User: What is the target, and where does the binder sit?

Advisor: It is a bacterial peptidase C39 domain-containing protein, possibly just one domain of it. A helical minibinder of 72 residues lies across a site made largely of loops. The structures and binding effects discussed here are all computed, not measured.

User: Here is the target: MSLKYYPQETEYSCGPAAMRIALSGLKIEKSEEELIKLLNTSAKHGTYFQDFILLTKKLKLSYISEANSSISNLTNLLKNKYIIIICYYSKKEQCDHFSVVKKMDKENIYFSDPWFGQNHKYSLSYFQTIWRNIGRPNPAKKWFLAIKK

And the starting binder: QETLRELRRRFYREYDEFKEARGADLLASEDLDEQDEIAFRLYREAQRAFDEKYGGSPQAELIRELFAEMRQ

Backbone model:
């Protein structure tokens, strides 16, 4: 309930839009246009993982970012009041995609998603098959960024 | 002299170009495990190409640092 929803404004700006949603949960308001600049986002490469980390450091936020994570780790991070950005491969859109974890239950993970909407969900079993990326810039599995004030 | 940040950005750019030149098989695949295999192979090939191109100089230490950082 603390997240404000902002749909992405372009086809390539899911990273800035996801960061905008996440930062709003920390009561930090920035426009997508501003975040495109701060994250060095472009239509050619989207948003790199490292540029999220650099911005998080610049904003002096507490953060944890790792690959090869797990659903249980995401659960623990949510319990500890982190706001979580993940990267998954959207089979429908055939691209890597950033989204913000809203909540999880025993069967599903729920997103405030800059493309699919503020109440987008996948089953946990399906999500674990798509929780990977083929760029950004390196391929990875089960990557996340968790931020907190 | 190039900083680690500048070197990282150059690697990212060259890796994106590497994938563009060789990415048809990656994007044509609808099998996610095959996509992963192709993506990780391209990544390793791009790292080797980058190291071969730039690794024989004072930049060798920065390149090692860069790739250590990227291992997670």
């Amino acid at each position: 309930m603390s997240l404000k929803y902002y749909p992405q404004e372009t086809e390539y700006s899911c990273g800035p839009a996801a960061m905008r949603i996440a930062l709003s949960g920390l009561k930090i308001e920035k426009s997508e246009e501003e975040l495109i600049k701060l994250l060095n986002t472009s239509a050619k490469h989207g948003t790199y993982f490292q540029d999220f980390i650099l911005l998080t450091k610049k904003l002096k936020l507490s953060y944890i970012s790792e690959a090869n994570s797990s659903i249980s780790n995401l659960t623990n991070l949510l319990k500890n009041k982190y706001i979580i950005i993940i990267c998954y491969y959207s089979k429908k859109e055939q691209c890597d995609h950033f989204s913000v974890v809203k909540k999880m239950d025993k069967e599903n993970i729920y997103f405030s998603d800059p493309w699919f909407g503020q109440n987008h969900k996948y089953s946990l079993s399906y999500f674990q098959t798509i929780w990977r990326n083929i760029g950004r810039p390196n391929p990875a599995k089960k990557w996340f960024l968790a931020i907190k004030k | 002299q190039e900083t680690l940040r500048e070197l990282r950005r150059r690697f990212y750019r060259e890796y994106d170009e590497f994938k563009e030149a060789r990415g048809a098989d990656l994007l044509a695949s609808e099998d996610l495990d095959e996509q992963d295999e192709i993506a990780f192979r391209l990544y390793r090939e791009a790292q080797r190409a980058f190291d071969e191109k730039y690794g024989g100089s004072p930049q060798a230490e920065l390149i090692r640092e860069l790739f250590a950082e990227m291992r997670q």

What touches what?

Advisor: The binder's first helix meets target Y48, Q50, D51 and P137. Its second helix covers target Y89, K91 and the loop from R132 to K141.

User: What happens with binder mutations K19R and Q59N together? K19 hydrogen-bonds to the backbone of target P137, while Q59 has no stable partner on the target.

Advisor: The design scores above the start and becomes the incumbent. R19 rests against target G135, N59 stays clear, and binder Q35 gains a hydrogen bond to target R132. Arginine is the likelier contributor, but neither mutation is tested alone.

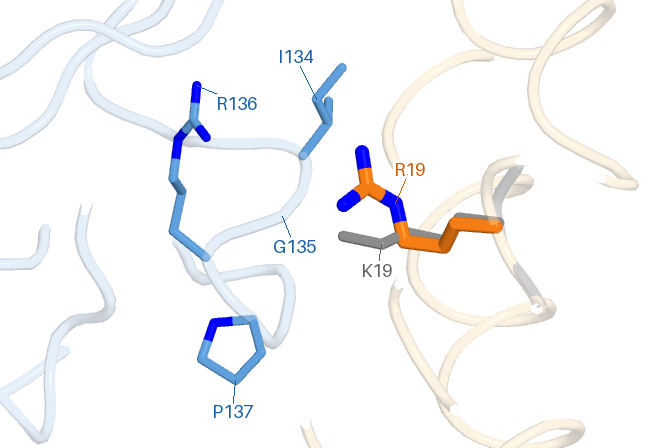
K19R near target I134 to P137, with the old side chain gray, the new one orange and target residues blue. In every panel, a dashed line is a polar contact in that particular model; a bond that most other predictions lack is treated as absent in the text.

User: And Y15W? The tyrosine only grazes target P137, N138 and P139.

Advisor: It is predicted to weaken binding. No reliable placement emerges, so crowding by the larger ring is only a guess.

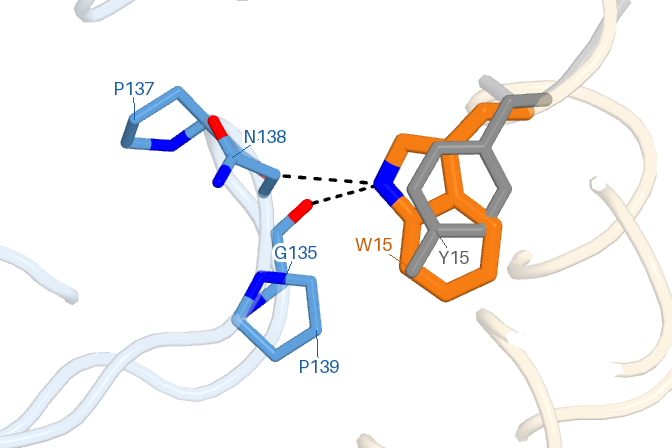
Y15W beside target G135, P137, N138 and P139.

User: Binder L26 leans on target I134. How does L26I fare?

Advisor: It scores below the incumbent, and its position on the target is uncertain. Isoleucine branches closer to the backbone, which may suit this helix less well.

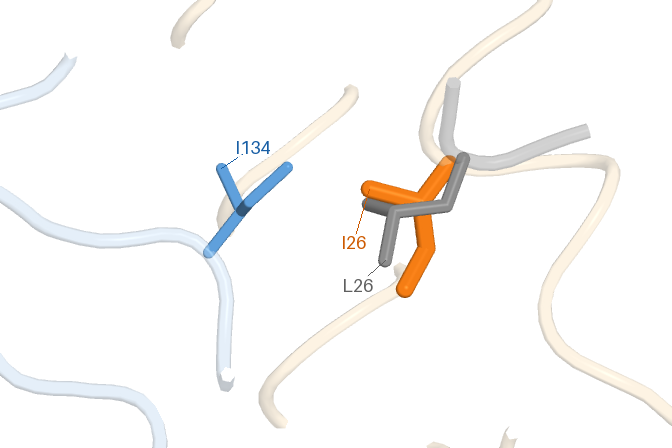
L26I beside target I134.

User: What about D36F? The aspartate forms salt bridges with target R132 and K141.

Advisor: The mutation is predicted to be beneficial and is kept. F36 lies against target R132, P139, A140 and K141, while binder D33 pairs with R132. Covering proline, alanine and the carbon stems of the basic residues probably outweighs the lost charge pairing.

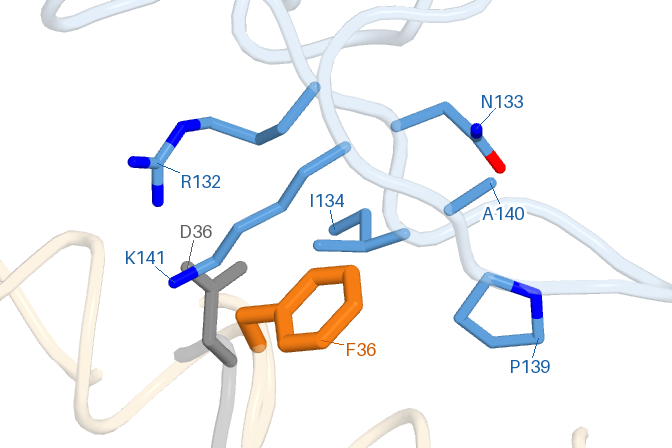
D36F among target R132, P139, A140 and K141.

User: Binder Y15 now contacts target R136 and P137. What does Y15D do?

Advisor: It scores below the incumbent. D15 still touches P137, but a small charged group is probably a poor cover for a proline ring.

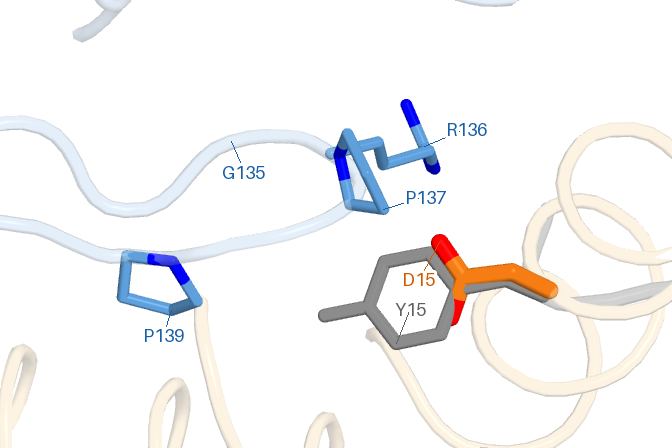
Y15D near target R136, P137 and P139.

User: What about Q35V with A39F? Q35 hydrogen-bonds to target Y89 and touches I134; A39 sits against target I134 and P139.

Advisor: The pair is predicted to be strongly deleterious, and the model finds no dependable arrangement. Valine cannot make the hydrogen bond and phenylalanine may not fit, but their effects cannot be separated.

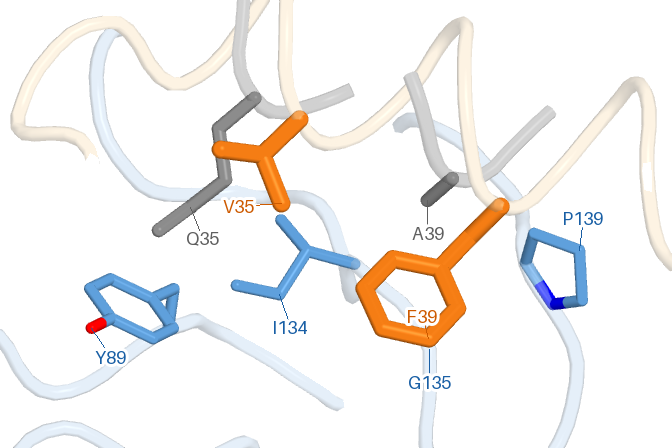
Q35V and A39F near target Y89, I134 and P139.

User: Binder R8 just brushes target Q50 and L54. How does R8I do?

Advisor: It scores far below the incumbent. I8 settles against both residues, but the binder shifts, and its Y12 and Y15 leave target P137. The local gain seems to cost a more valuable contact.

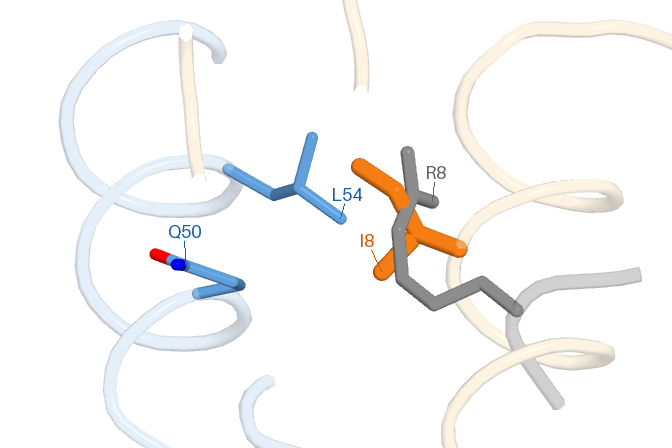
R8I beside target Q50 and L54.

User: And L26I with A39L? L26 touches target I134, and A39 touches both I134 and P139.

Advisor: Together they are predicted to weaken binding greatly, with no trustworthy pose. L26I alone, on an earlier incumbent, costs less, which suggests that leucine is too bulky at 39.

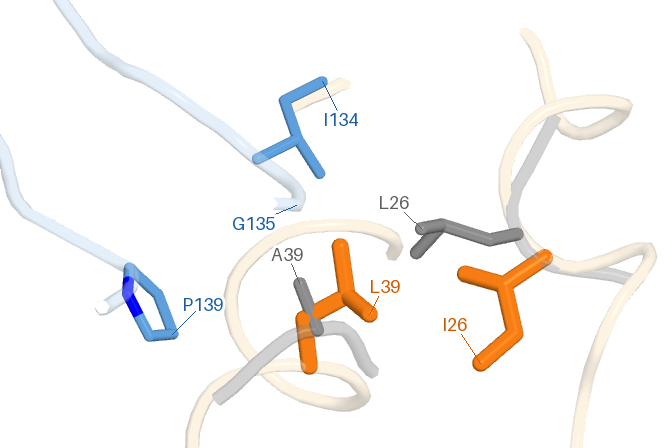
L26I and A39L near target I134, G135 and P139.

User: What does R8P do to the light contact with target Q50 and L54?

Advisor: The design falls far below the incumbent. P8 only skims Q50, and binder Y12 and Y15 again lose target P137. Proline may distort the helix, though the isoleucine result suggests that arginine itself matters.

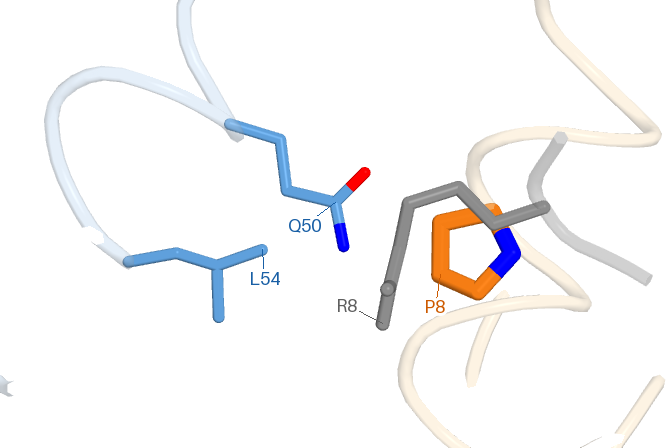
R8P beside target Q50 and L54.

User: How about Y15F, replacing the tyrosine against target R136 and P137?

Advisor: It is predicted to strengthen binding and carries forward. F15 keeps P137, and binder D16 gains a hydrogen bond to target H45. Given the tryptophan and aspartate results, this spot seems to prefer a modest, nonpolar ring.

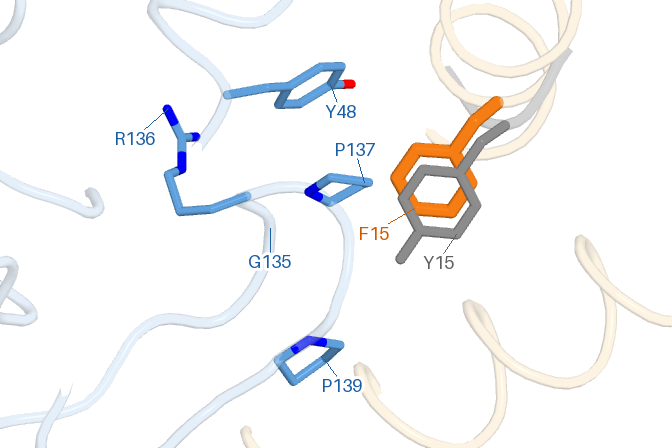
Y15F near target Y48, R136, P137 and P139.

User: What about D33E with F36W? D33 pairs with target R132, and F36 covers target P139, A140 and K141.

Advisor: This design scores far below the incumbent. E33 bridges R132 and K141, and W36 adds hydrogen bonds to the backbone of target N133 and A140. However, binder L32 loses its backbone hydrogen bond to R132, and binder D16 leaves target H45. The larger side chains may displace the binder, though neither can be singled out.

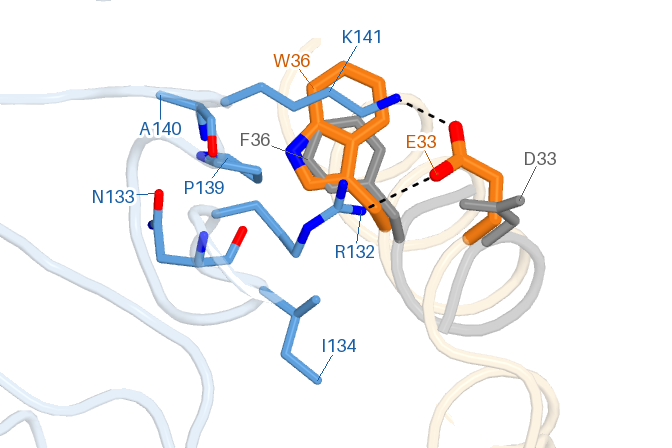
D33E and F36W near target R132, N133, A140 and K141.

User: And Q35D, at the glutamine that hydrogen-bonds to target Y89 and touches I134?

Advisor: It is predicted to be strongly deleterious. D35 retains I134 but loses Y89, probably because it is shorter and puts a charge where a neutral amide fits.

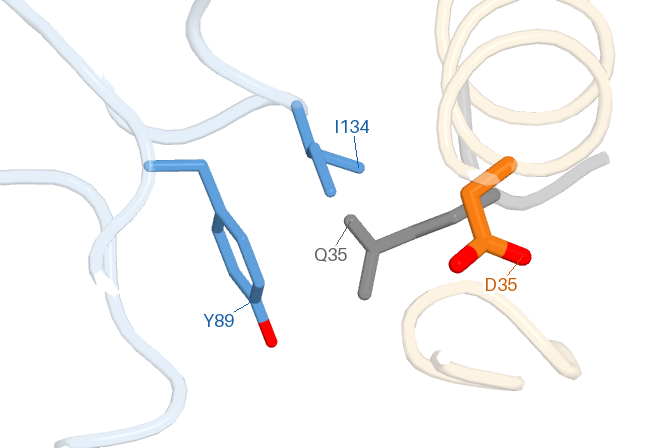
Q35D beside target Y89 and I134.

User: Binder R19 now hydrogen-bonds to target Y48 and the K44 backbone. What does R19D give?

Advisor: A large predicted weakening of binding. D19 forms a salt bridge with target R136, but both hydrogen bonds go, as does binder D16's contact with target H45. A long hydrogen-bond donor seems more useful here than charge matching.

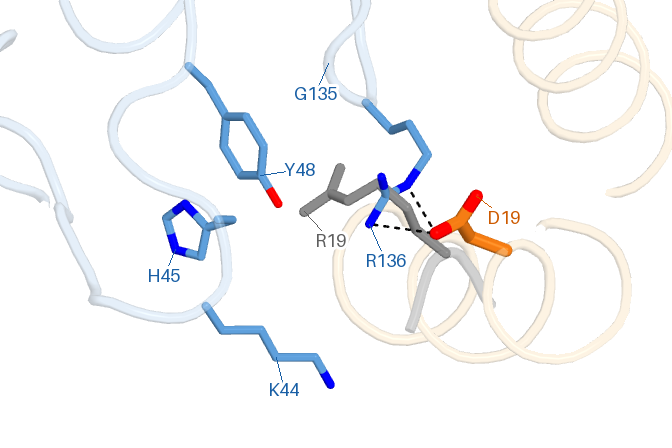
R19D near target K44, H45, Y48 and R136.

User: What about F36S, changing the ring that lies on target P139, A140 and K141?

Advisor: It scores below the incumbent. S36 makes only faint contact with target R132, I134 and K141, supporting the idea that this patch rewards nonpolar coverage.

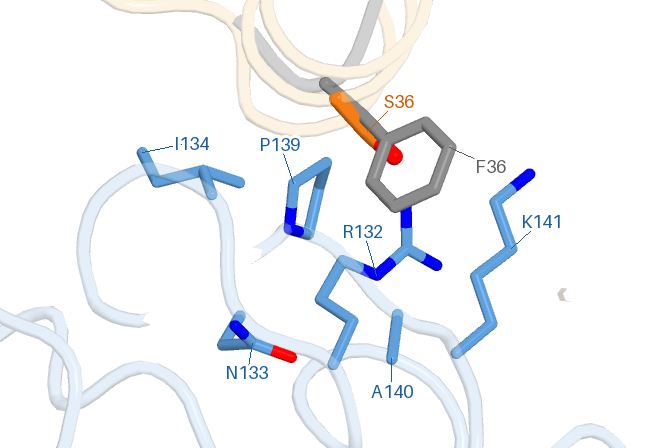
F36S among target R132, I134, P139 and K141.

User: Binder M70, in the third helix, touches target P137 and makes a backbone hydrogen bond to N138. How does M70E fare?

Advisor: It scores above the incumbent and replaces it. E70 keeps both interactions, and binder R9 picks up target N40 and a salt bridge to D51. The local contacts do not explain the gain.

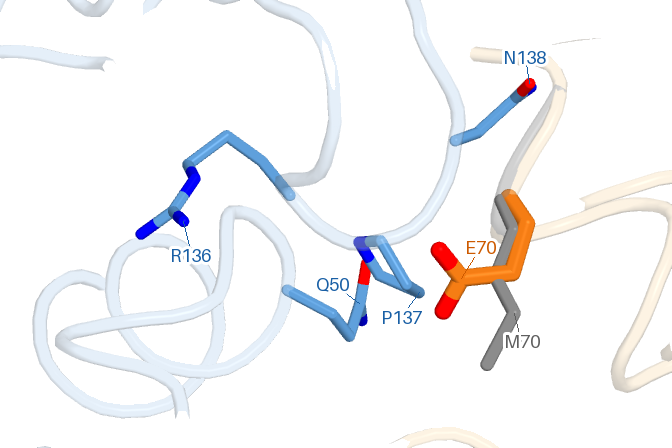
M70E near target R136, P137 and N138.

User: And D16E with R71H? D16 touches target K44 and hydrogen-bonds to H45 and Y48, while R71 hardly reaches target N138.

Advisor: The pair is predicted to be deleterious. E16 keeps the Y48 bond but loses K44 and the H45 bond; H71 remains marginal. Glutamate may be too long, although it is not tested alone.

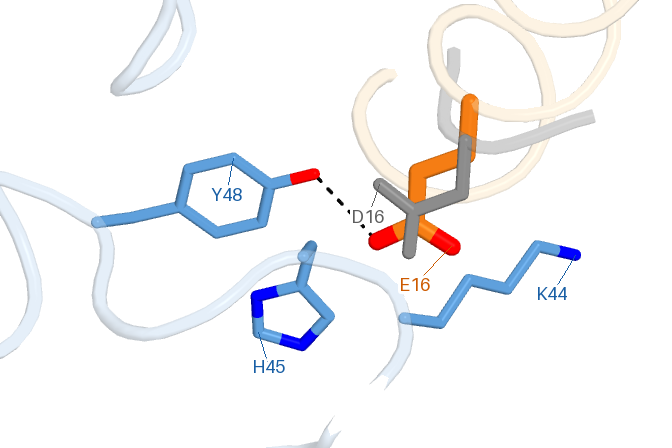
D16E beside target K44, H45 and Y48.

User: What about Q35E with Y43F? Q35 engages target Y89 and I134, and Y43 lies along target P137, N138 and P139.

Advisor: They score far below the incumbent. E35 loses Y89, while F43 and binder Y12 lose P137. The echo of Q35D points toward an acid at 35 being unfavorable, but Y43F may contribute.

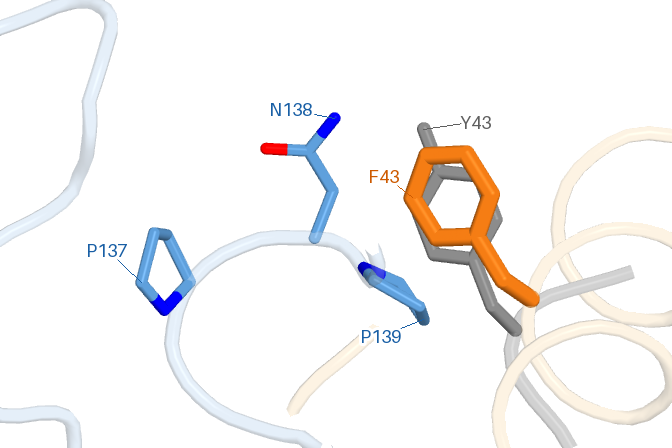
Y43F beside target P137, N138 and P139.

User: Which design is best overall?

Advisor: The one carrying Y15F, K19R, D36F, Q59N and M70E. It scores far above the start, with a confidently predicted interface.

Its sequence: QETLRELRRRFYREFDEFREARGADLLASEDLDEQFEIAFRLYREAQRAFDEKYGGSPNAELIRELFAEERQ

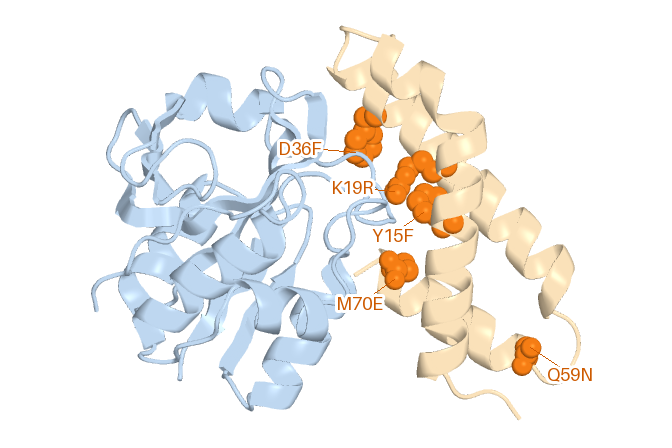
The final complex, with the target pale blue, the binder pale orange and side chains that differ from the start as orange spheres.

User: So what does this target want from a binder?

Advisor: The predictions favor nonpolar coverage of the target's I134 to K141 loop. Binder Y12, F15 and Y43 surround target P137, F36 covers P139 to K141, and a small A39 fits against I134 and P139. Phenylalanine is the best residue tried at both 15 and 36, and leucine is preferred to isoleucine at 26.

Around that core, they favor specific polar partners: binder Q35 for target Y89, D16 for target H45 and Y48, and a long R19 for target Y48. Binder D33 and R9 pair with target R132 and D51. Arginine at 8 and glutamate at 70 are also preferred, for less clear reasons.

The predictions argue against acids at binder positions 15, 19 and 35, isoleucine or proline at 8, and tryptophan at 15 or serine at 36. From paired mutations only, they also caution against bulk at 39 and tryptophan at 36. A new contact is a poor trade when it pulls the binder away from target P137 or Y89.